The target is a bacterial stress-response A/B barrel domain protein. Its site combines helices, strands and loops, with a hydrophobic patch bordered by arginines and exposed backbone.

Target sequence: MFRHVVMFTWTEDATEDQKAEVATRLRELPAVIGQLRDYVVGADAGINEGNFDFAVVADFDSPEDYLVYRDHPTHRAVIAEFIAPIVASRAAVQYAF

The starting design is an 80-residue helical minibinder: QSIEELLIELAGESKIDEELEEDMFKFIEDLENDKENREFYRKLYEYLSTVFKKLKKSEDEKEKAKLIERIRAILQLKNI

None of these binders has been made or assayed, so every structure and outcome is a prediction. The binder meets the site through its third and fourth helices and adjoining loops. Each candidate is built on the parent, the best design so far, and only improvements carry forward. Residues belong to the binder unless marked as the target's.

The first candidate is Lys43Asn/Arg70Lys/Ile74Leu/Leu77Val. In the parent, Arg70 hydrogen-bonds to the backbone of target Pro85, Val87 and Ala88, while Leu77 rests against target Phe8, Ile79, Ile83 and Ala84. Relative to the parent, this is predicted to be a far poorer binder. Lys70 bonds to target Ala84 and Val87 but loses Ala88, and Val77 reaches only target Ile79. Either shortened side chain could be responsible.

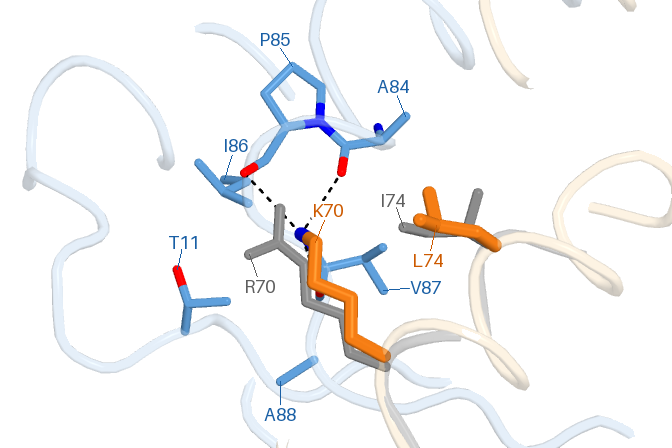
Arg70Lys/Ile74Leu near target Ala84, Val87 and Ala88, with old side chains gray, new ones orange and target residues blue. Throughout, dashed lines are the polar contacts of just the one model drawn; the discussion ignores those that don't recur across predictions.

Asn37Trp/Gln76Trp/Leu77Val/Lys78Gly changes Leu77 along with Asn37 and Gln76, which hydrogen-bond to target Arg76 and Arg90 respectively. This variant is expected to bind far worse. Neither tryptophan keeps the hydrogen bond, and Val77 again touches only target Ile79, so polar and hydrophobic losses probably add up.

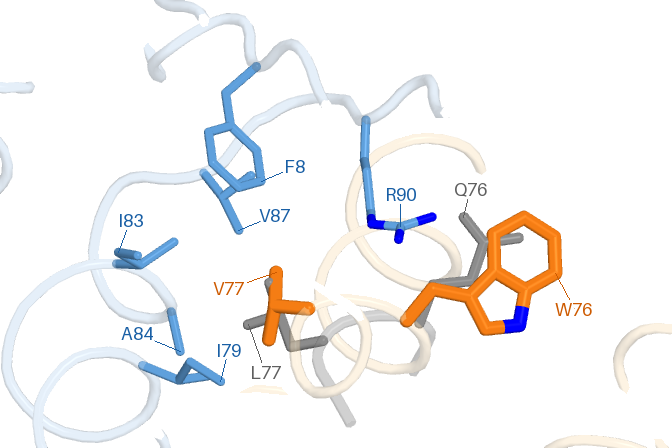
Leu77Val/Gln76Trp beside target Phe8, Ile79 and Arg90.

Phe40Arg/Leu77Tyr/Ile80Tyr replaces three hydrophobic residues surrounding target Ile79. The predicted consequence for complex formation is a large loss. Tyr80 packs into the site, but Arg40 leaves target Ile79 and Tyr77 only grazes it. A positive charge beside target Arg76 may also hurt.

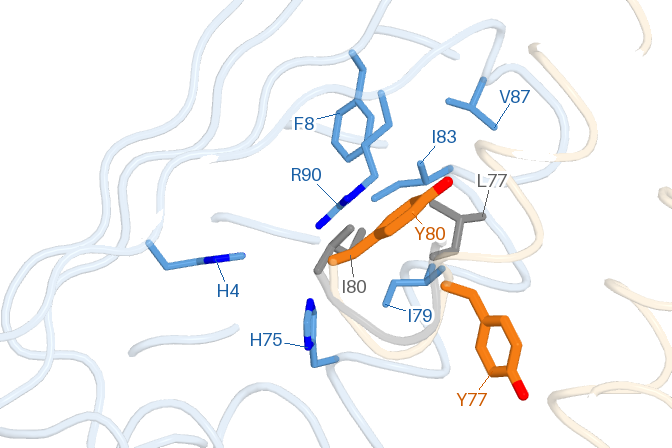
Ile80Tyr/Leu77Tyr among target His4, Phe8, Ile79 and Ile83.

Asn37Asp/Phe40Gln/Leu77Tyr/Lys78Phe also replaces Phe40, which reaches from helix 3 to target Arg76, Ile79 and Ala80. Against the parent, the mutations make a much poorer binder in the model. Asp37 forms a salt bridge with target Arg76 and Tyr77 finds target Val6 and Phe8, but Gln40 loses target Ile79 and Lys66 releases target Glu12. The new contacts apparently cannot compensate.

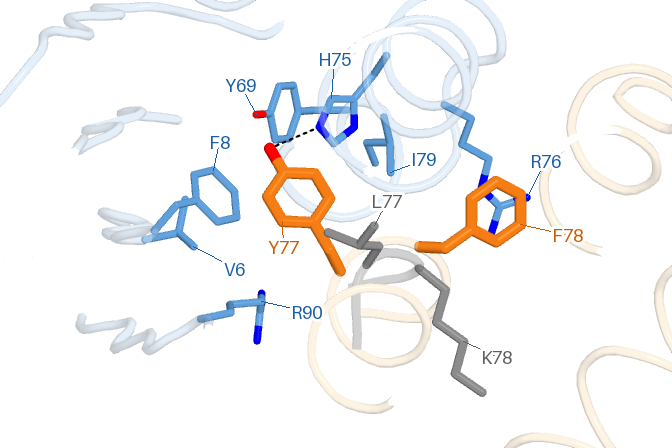
Leu77Tyr/Lys78Phe with target Val6, Phe8 and Arg76.

Phe40Leu/Tyr41Glu/Tyr47Ile exchanges three aromatics on helix 3, including Tyr47, which lies against target Ala84 and Pro85. This candidate is predicted to bind worse. Ile47 keeps those partners and Glu41 pairs with target Arg76, but Asn37 loses its hydrogen bond and Leu40 misses target Ile79. Smaller side chains may cover this surface less well.

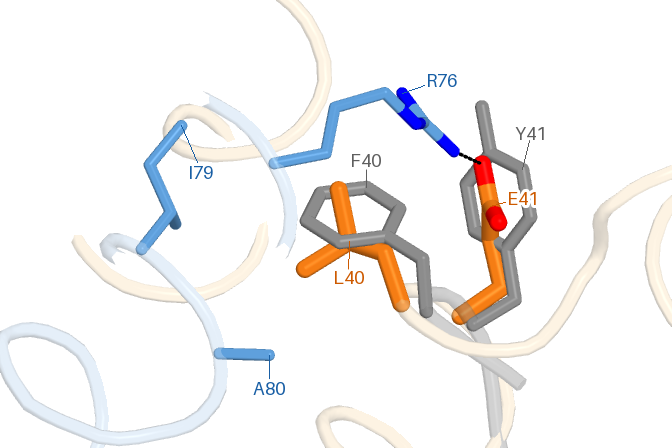
Phe40Leu/Tyr41Glu beside target Arg76, Ile79 and Ala80.

In Asn37Asp/Lys57Glu/Lys78Ala, the original Asn37 bonds to target Arg76, Lys78 brushes the target, and Lys57 has no steady contact. The computed effect on binding is negligible, and the parent stays. Asp37 makes a salt bridge with target Arg76, perhaps worth little more than the hydrogen bond it replaces.

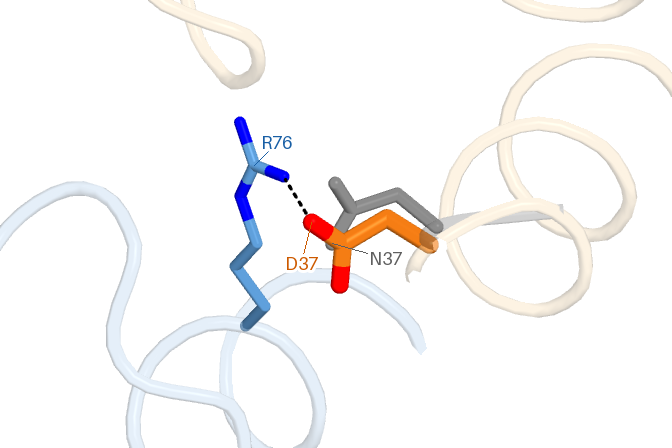
Asn37Asp next to target Arg76.

Arg70Pro/Ala73Gly/Gln76Asp alters the face of helix 4 that runs along target Val87 through Arg90. Compared with the parent, it yields a far poorer predicted binder. No reliable pose emerges, so new contacts cannot be assigned. Proline and glycine both tend to destabilize helices, which may compound the loss of the arginine.

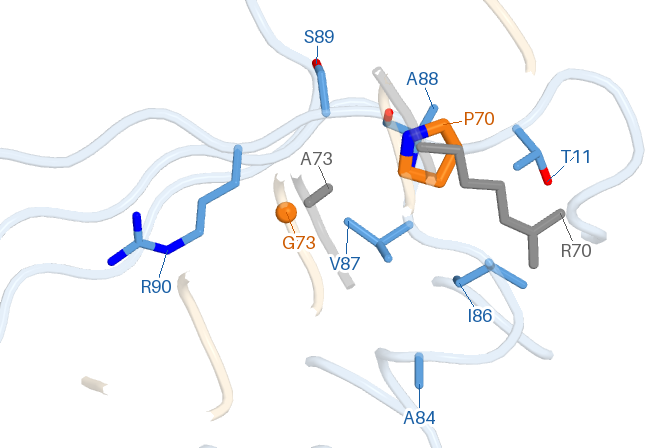
Arg70Pro/Ala73Gly laid onto the parent's pose, near target Val87, Ala88 and Ser89.

Phe40Ile/Ala73Gln/Leu77Ile changes two partners of target Ile79, plus Ala73, which sits against target Val87 and Ser89. The variant is expected to bind much worse. Its placement is uncertain, but glutamine may crowd the close approach at position 73, and branched isoleucines may suit these helices poorly.

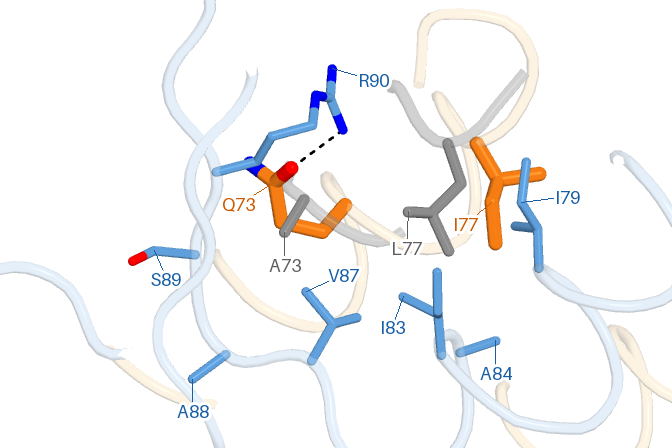
Ala73Gln/Leu77Ile with target Ile79, Val87 and Ser89.

Phe40Trp/Glu69Gln/Arg70Leu replaces the ring on target Ile79, a glutamate grazing target Ala88, and the backbone-binding arginine. For complex formation, the prediction is a large loss. Trp40 bonds to the backbone of target Arg76 but leaves Ile79, and Gln69 meets target Ser89. Leu70 lies against target Val87 and Ala88 without hydrogen bonds, a likely part of the cost.

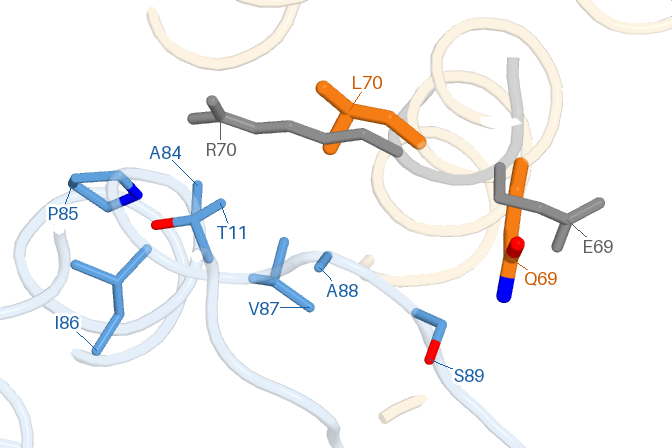
Arg70Leu/Glu69Gln beside target Val87, Ala88 and Ser89.

Phe40His/Lys66Arg/Glu69Ala/Ile74Leu changes Phe40 together with Lys66, the salt-bridge partner of target Glu12. Relative to the parent, modelled binding is far weaker. Leu74 settles against target Ala84 and Val87, but His40 loses target Ala80 and Arg66 has no steady partner. The more polar ring and the missing bridge may both matter.

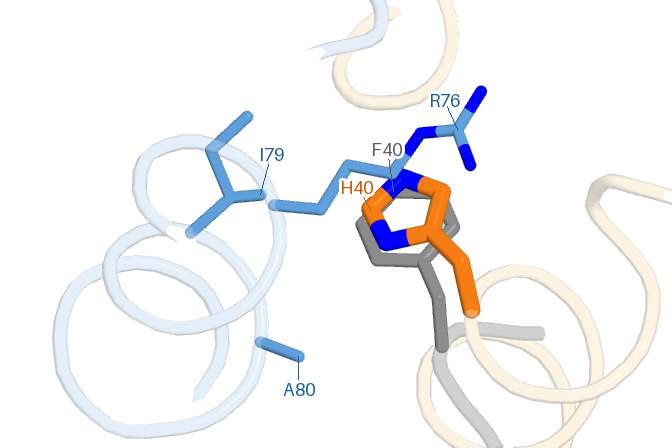
Phe40His near target Arg76, Ile79 and Ala80.

Tyr41Glu/Leu44Met/Arg70Gly/Ala73Val alters two light contacts on helix 3 and two partners of target Val87 on helix 4. This variant is predicted to bind far worse. It cannot be placed with confidence, plausibly because glycine removes the arginine's side-chain bonds while valine adds bulk where space is tight.

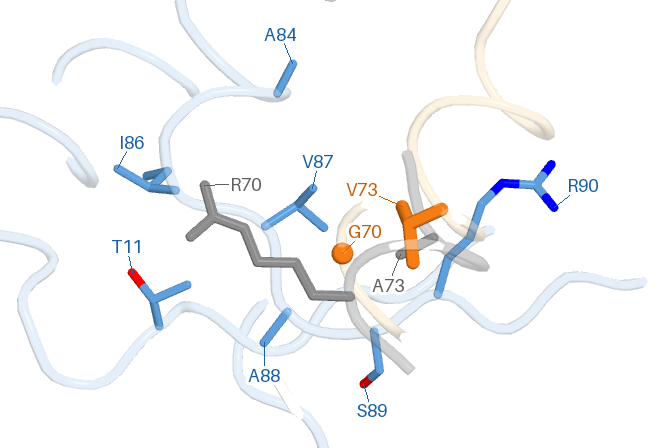
Arg70Gly/Ala73Val with target Thr11, Val87 and Ser89.

Arg70Met/Ala73Phe/Gln76Tyr/Asn79Asp runs along helix 4 to Asn79, whose backbone bonds to target Tyr66 and Arg90. The computed consequence is a large loss of binding. Again there is no dependable pose. Methionine cannot reproduce arginine's hydrogen bonding, and the two rings may not fit against the target strand.

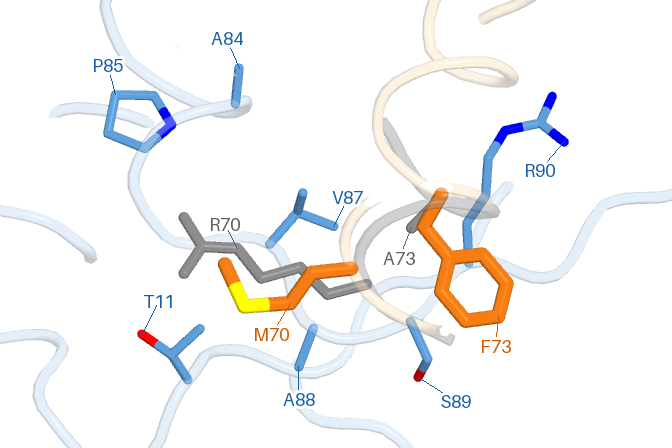
Arg70Met/Ala73Phe near target Val87, Ala88 and Ser89.

Phe40Tyr/Arg70Pro/Ile74Leu/Ile80Phe includes the terminal Ile80, which touches target Val6, Phe8 and Ile79. The mutations make a poorer predicted binder than the parent. Tyr40 keeps the old ring's partners, while Pro70 loses the hydrogen bonds. Phe80 reaches deeper, to target Leu26 and Val56, which might explain a milder loss than in other Arg70 replacements.

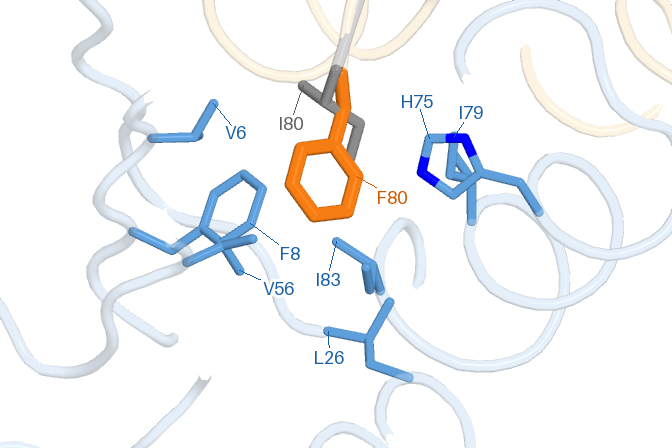
Ile80Phe among target Val6, Phe8, Leu26 and Val56.

Asn37Glu/Lys78Arg/Asn79Thr changes residues bordering target Arg76, Tyr66 and Arg90. The candidate is expected to bind about the same and is not kept. Glu37 and the backbone of Arg78 engage target Arg76, and Thr79 adds a bond to target Arg90. Competition from water may limit what these contacts are worth.

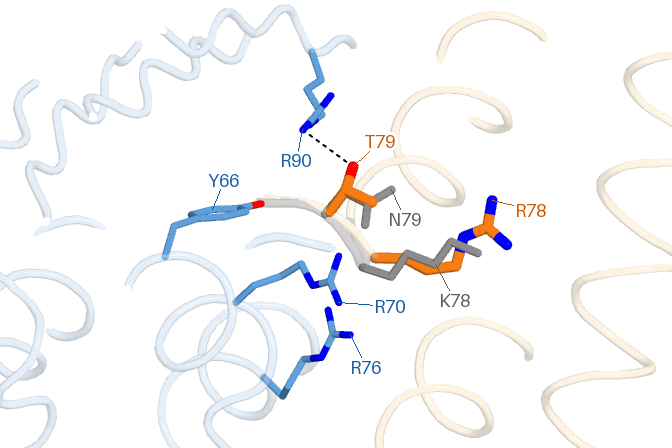
Asn79Thr/Lys78Arg with target Tyr66, Arg76 and Arg90.

Tyr41Trp/Leu77Thr/Asn79Asp/Ile80Glu puts polar residues where Leu77 and Ile80 cover target Phe8 and Ile79. The prediction for complex formation is little difference, so the parent stays. Thr77 only skims the site, while Glu80 keeps the isoleucine's packing partners and adds a backbone bond to target His4. The terminus may be compensating, but Leu77 is evidently replaceable in some settings.

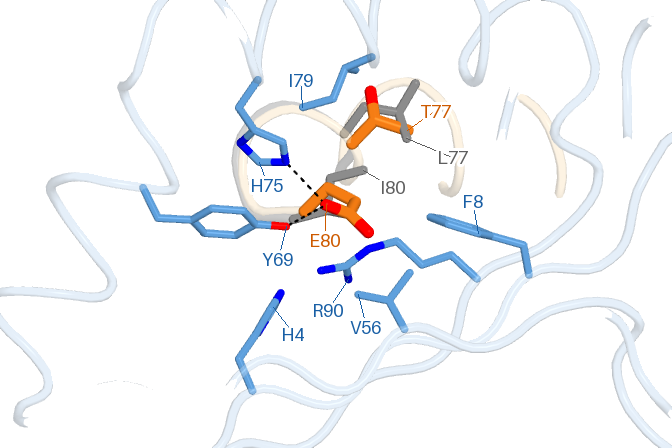
Ile80Glu/Leu77Thr beside target His4, Phe8 and Ile79.

Arg38Lys/Tyr47His/Ala73Ser/Ile80Gln changes an arginine with no steady contact and the residues lying on target Pro85, Ser89 and Val6, respectively. Relative to the parent, this is predicted to be a better binder, and it becomes the new parent. His47 keeps the tyrosine's partners, and Ser73 hydrogen-bonds to the backbone of target Arg90. Gln80 retains the hydrophobic packing, reaches target His75, and bonds to target Arg90 and, through its backbone, target His4. Adding hydrogen bonds at little cost in packing is the likely benefit, though no mutation is isolated.

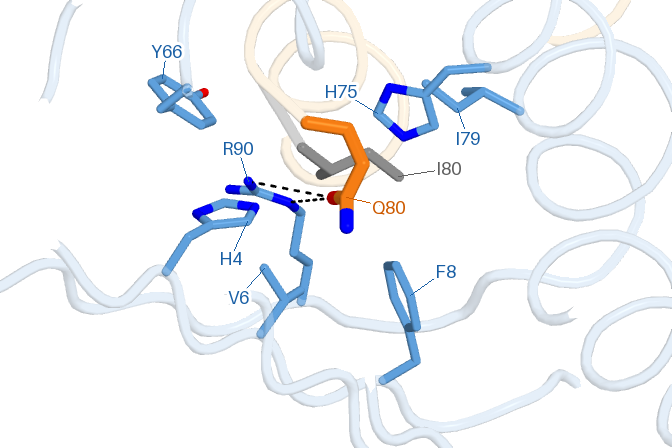
Ile80Gln among target His4, Val6, His75 and Arg90.

Ala11Val/Gln76Glu/Lys78Val builds on that parent, where Gln76 leans on target Arg90, the Lys78 backbone bonds to target Arg76, and Ala11 in helix 1 has no steady contact. The variant is expected to bind better, and its mutations are kept. Glu76 forms a salt bridge with target Arg90 and Val78 preserves the backbone bond, although Gln80 loses target Phe8 and Phe40 loses target Ala80. Adding an acid and removing a lysine probably suits this arginine-rich surface, but an indirect effect of Val11 cannot be excluded.

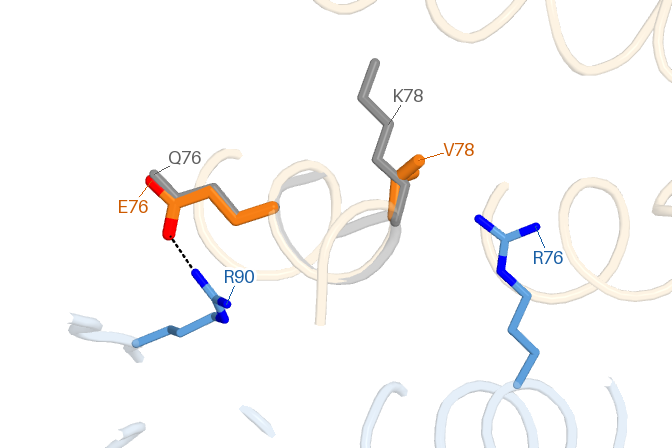
Lys78Val/Gln76Glu beside target Arg76 and Arg90.

The best design carries Ala11Val/Arg38Lys/Tyr47His/Ala73Ser/Gln76Glu/Lys78Val/Ile80Gln. Its interface is modelled with confidence, and it is predicted to bind far better than the start.

Final sequence: QSIEELLIELVGESKIDEELEEDMFKFIEDLENDKENKEFYRKLYEHLSTVFKKLKKSEDEKEKAKLIERIRSILELVNQ

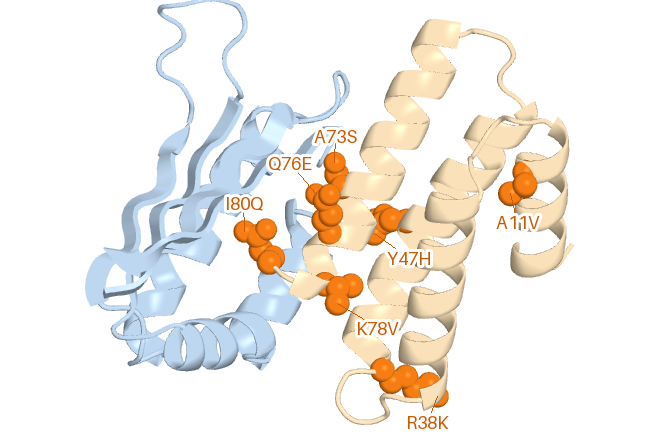
The whole final complex, with the target pale blue, the binder pale orange and side chains that differ from the start as orange spheres.

The predictions favor a binder that covers target Ile79 and hydrogen-bonds along the target backbone from Ala84 to Arg90. Phe40 and Leu77 supply the hydrophobic cover, while Arg70 and a small polar Ser73 supply the bonds. Target Arg90 appears to welcome an acid at binder position 76 and a glutamine at 80 that both packs and bonds. Lys66, paired with target Glu12, and a ring at 47 complete the edges.

The predictions argue against replacing Arg70 or Phe40, against glycine or bulk at 73, and against most substitutions of Leu77. Extra salt bridges to target Arg76 bring no evident gain. Because every candidate combines mutations, these preferences describe patterns across designs, and each residue's own contribution remains an inference.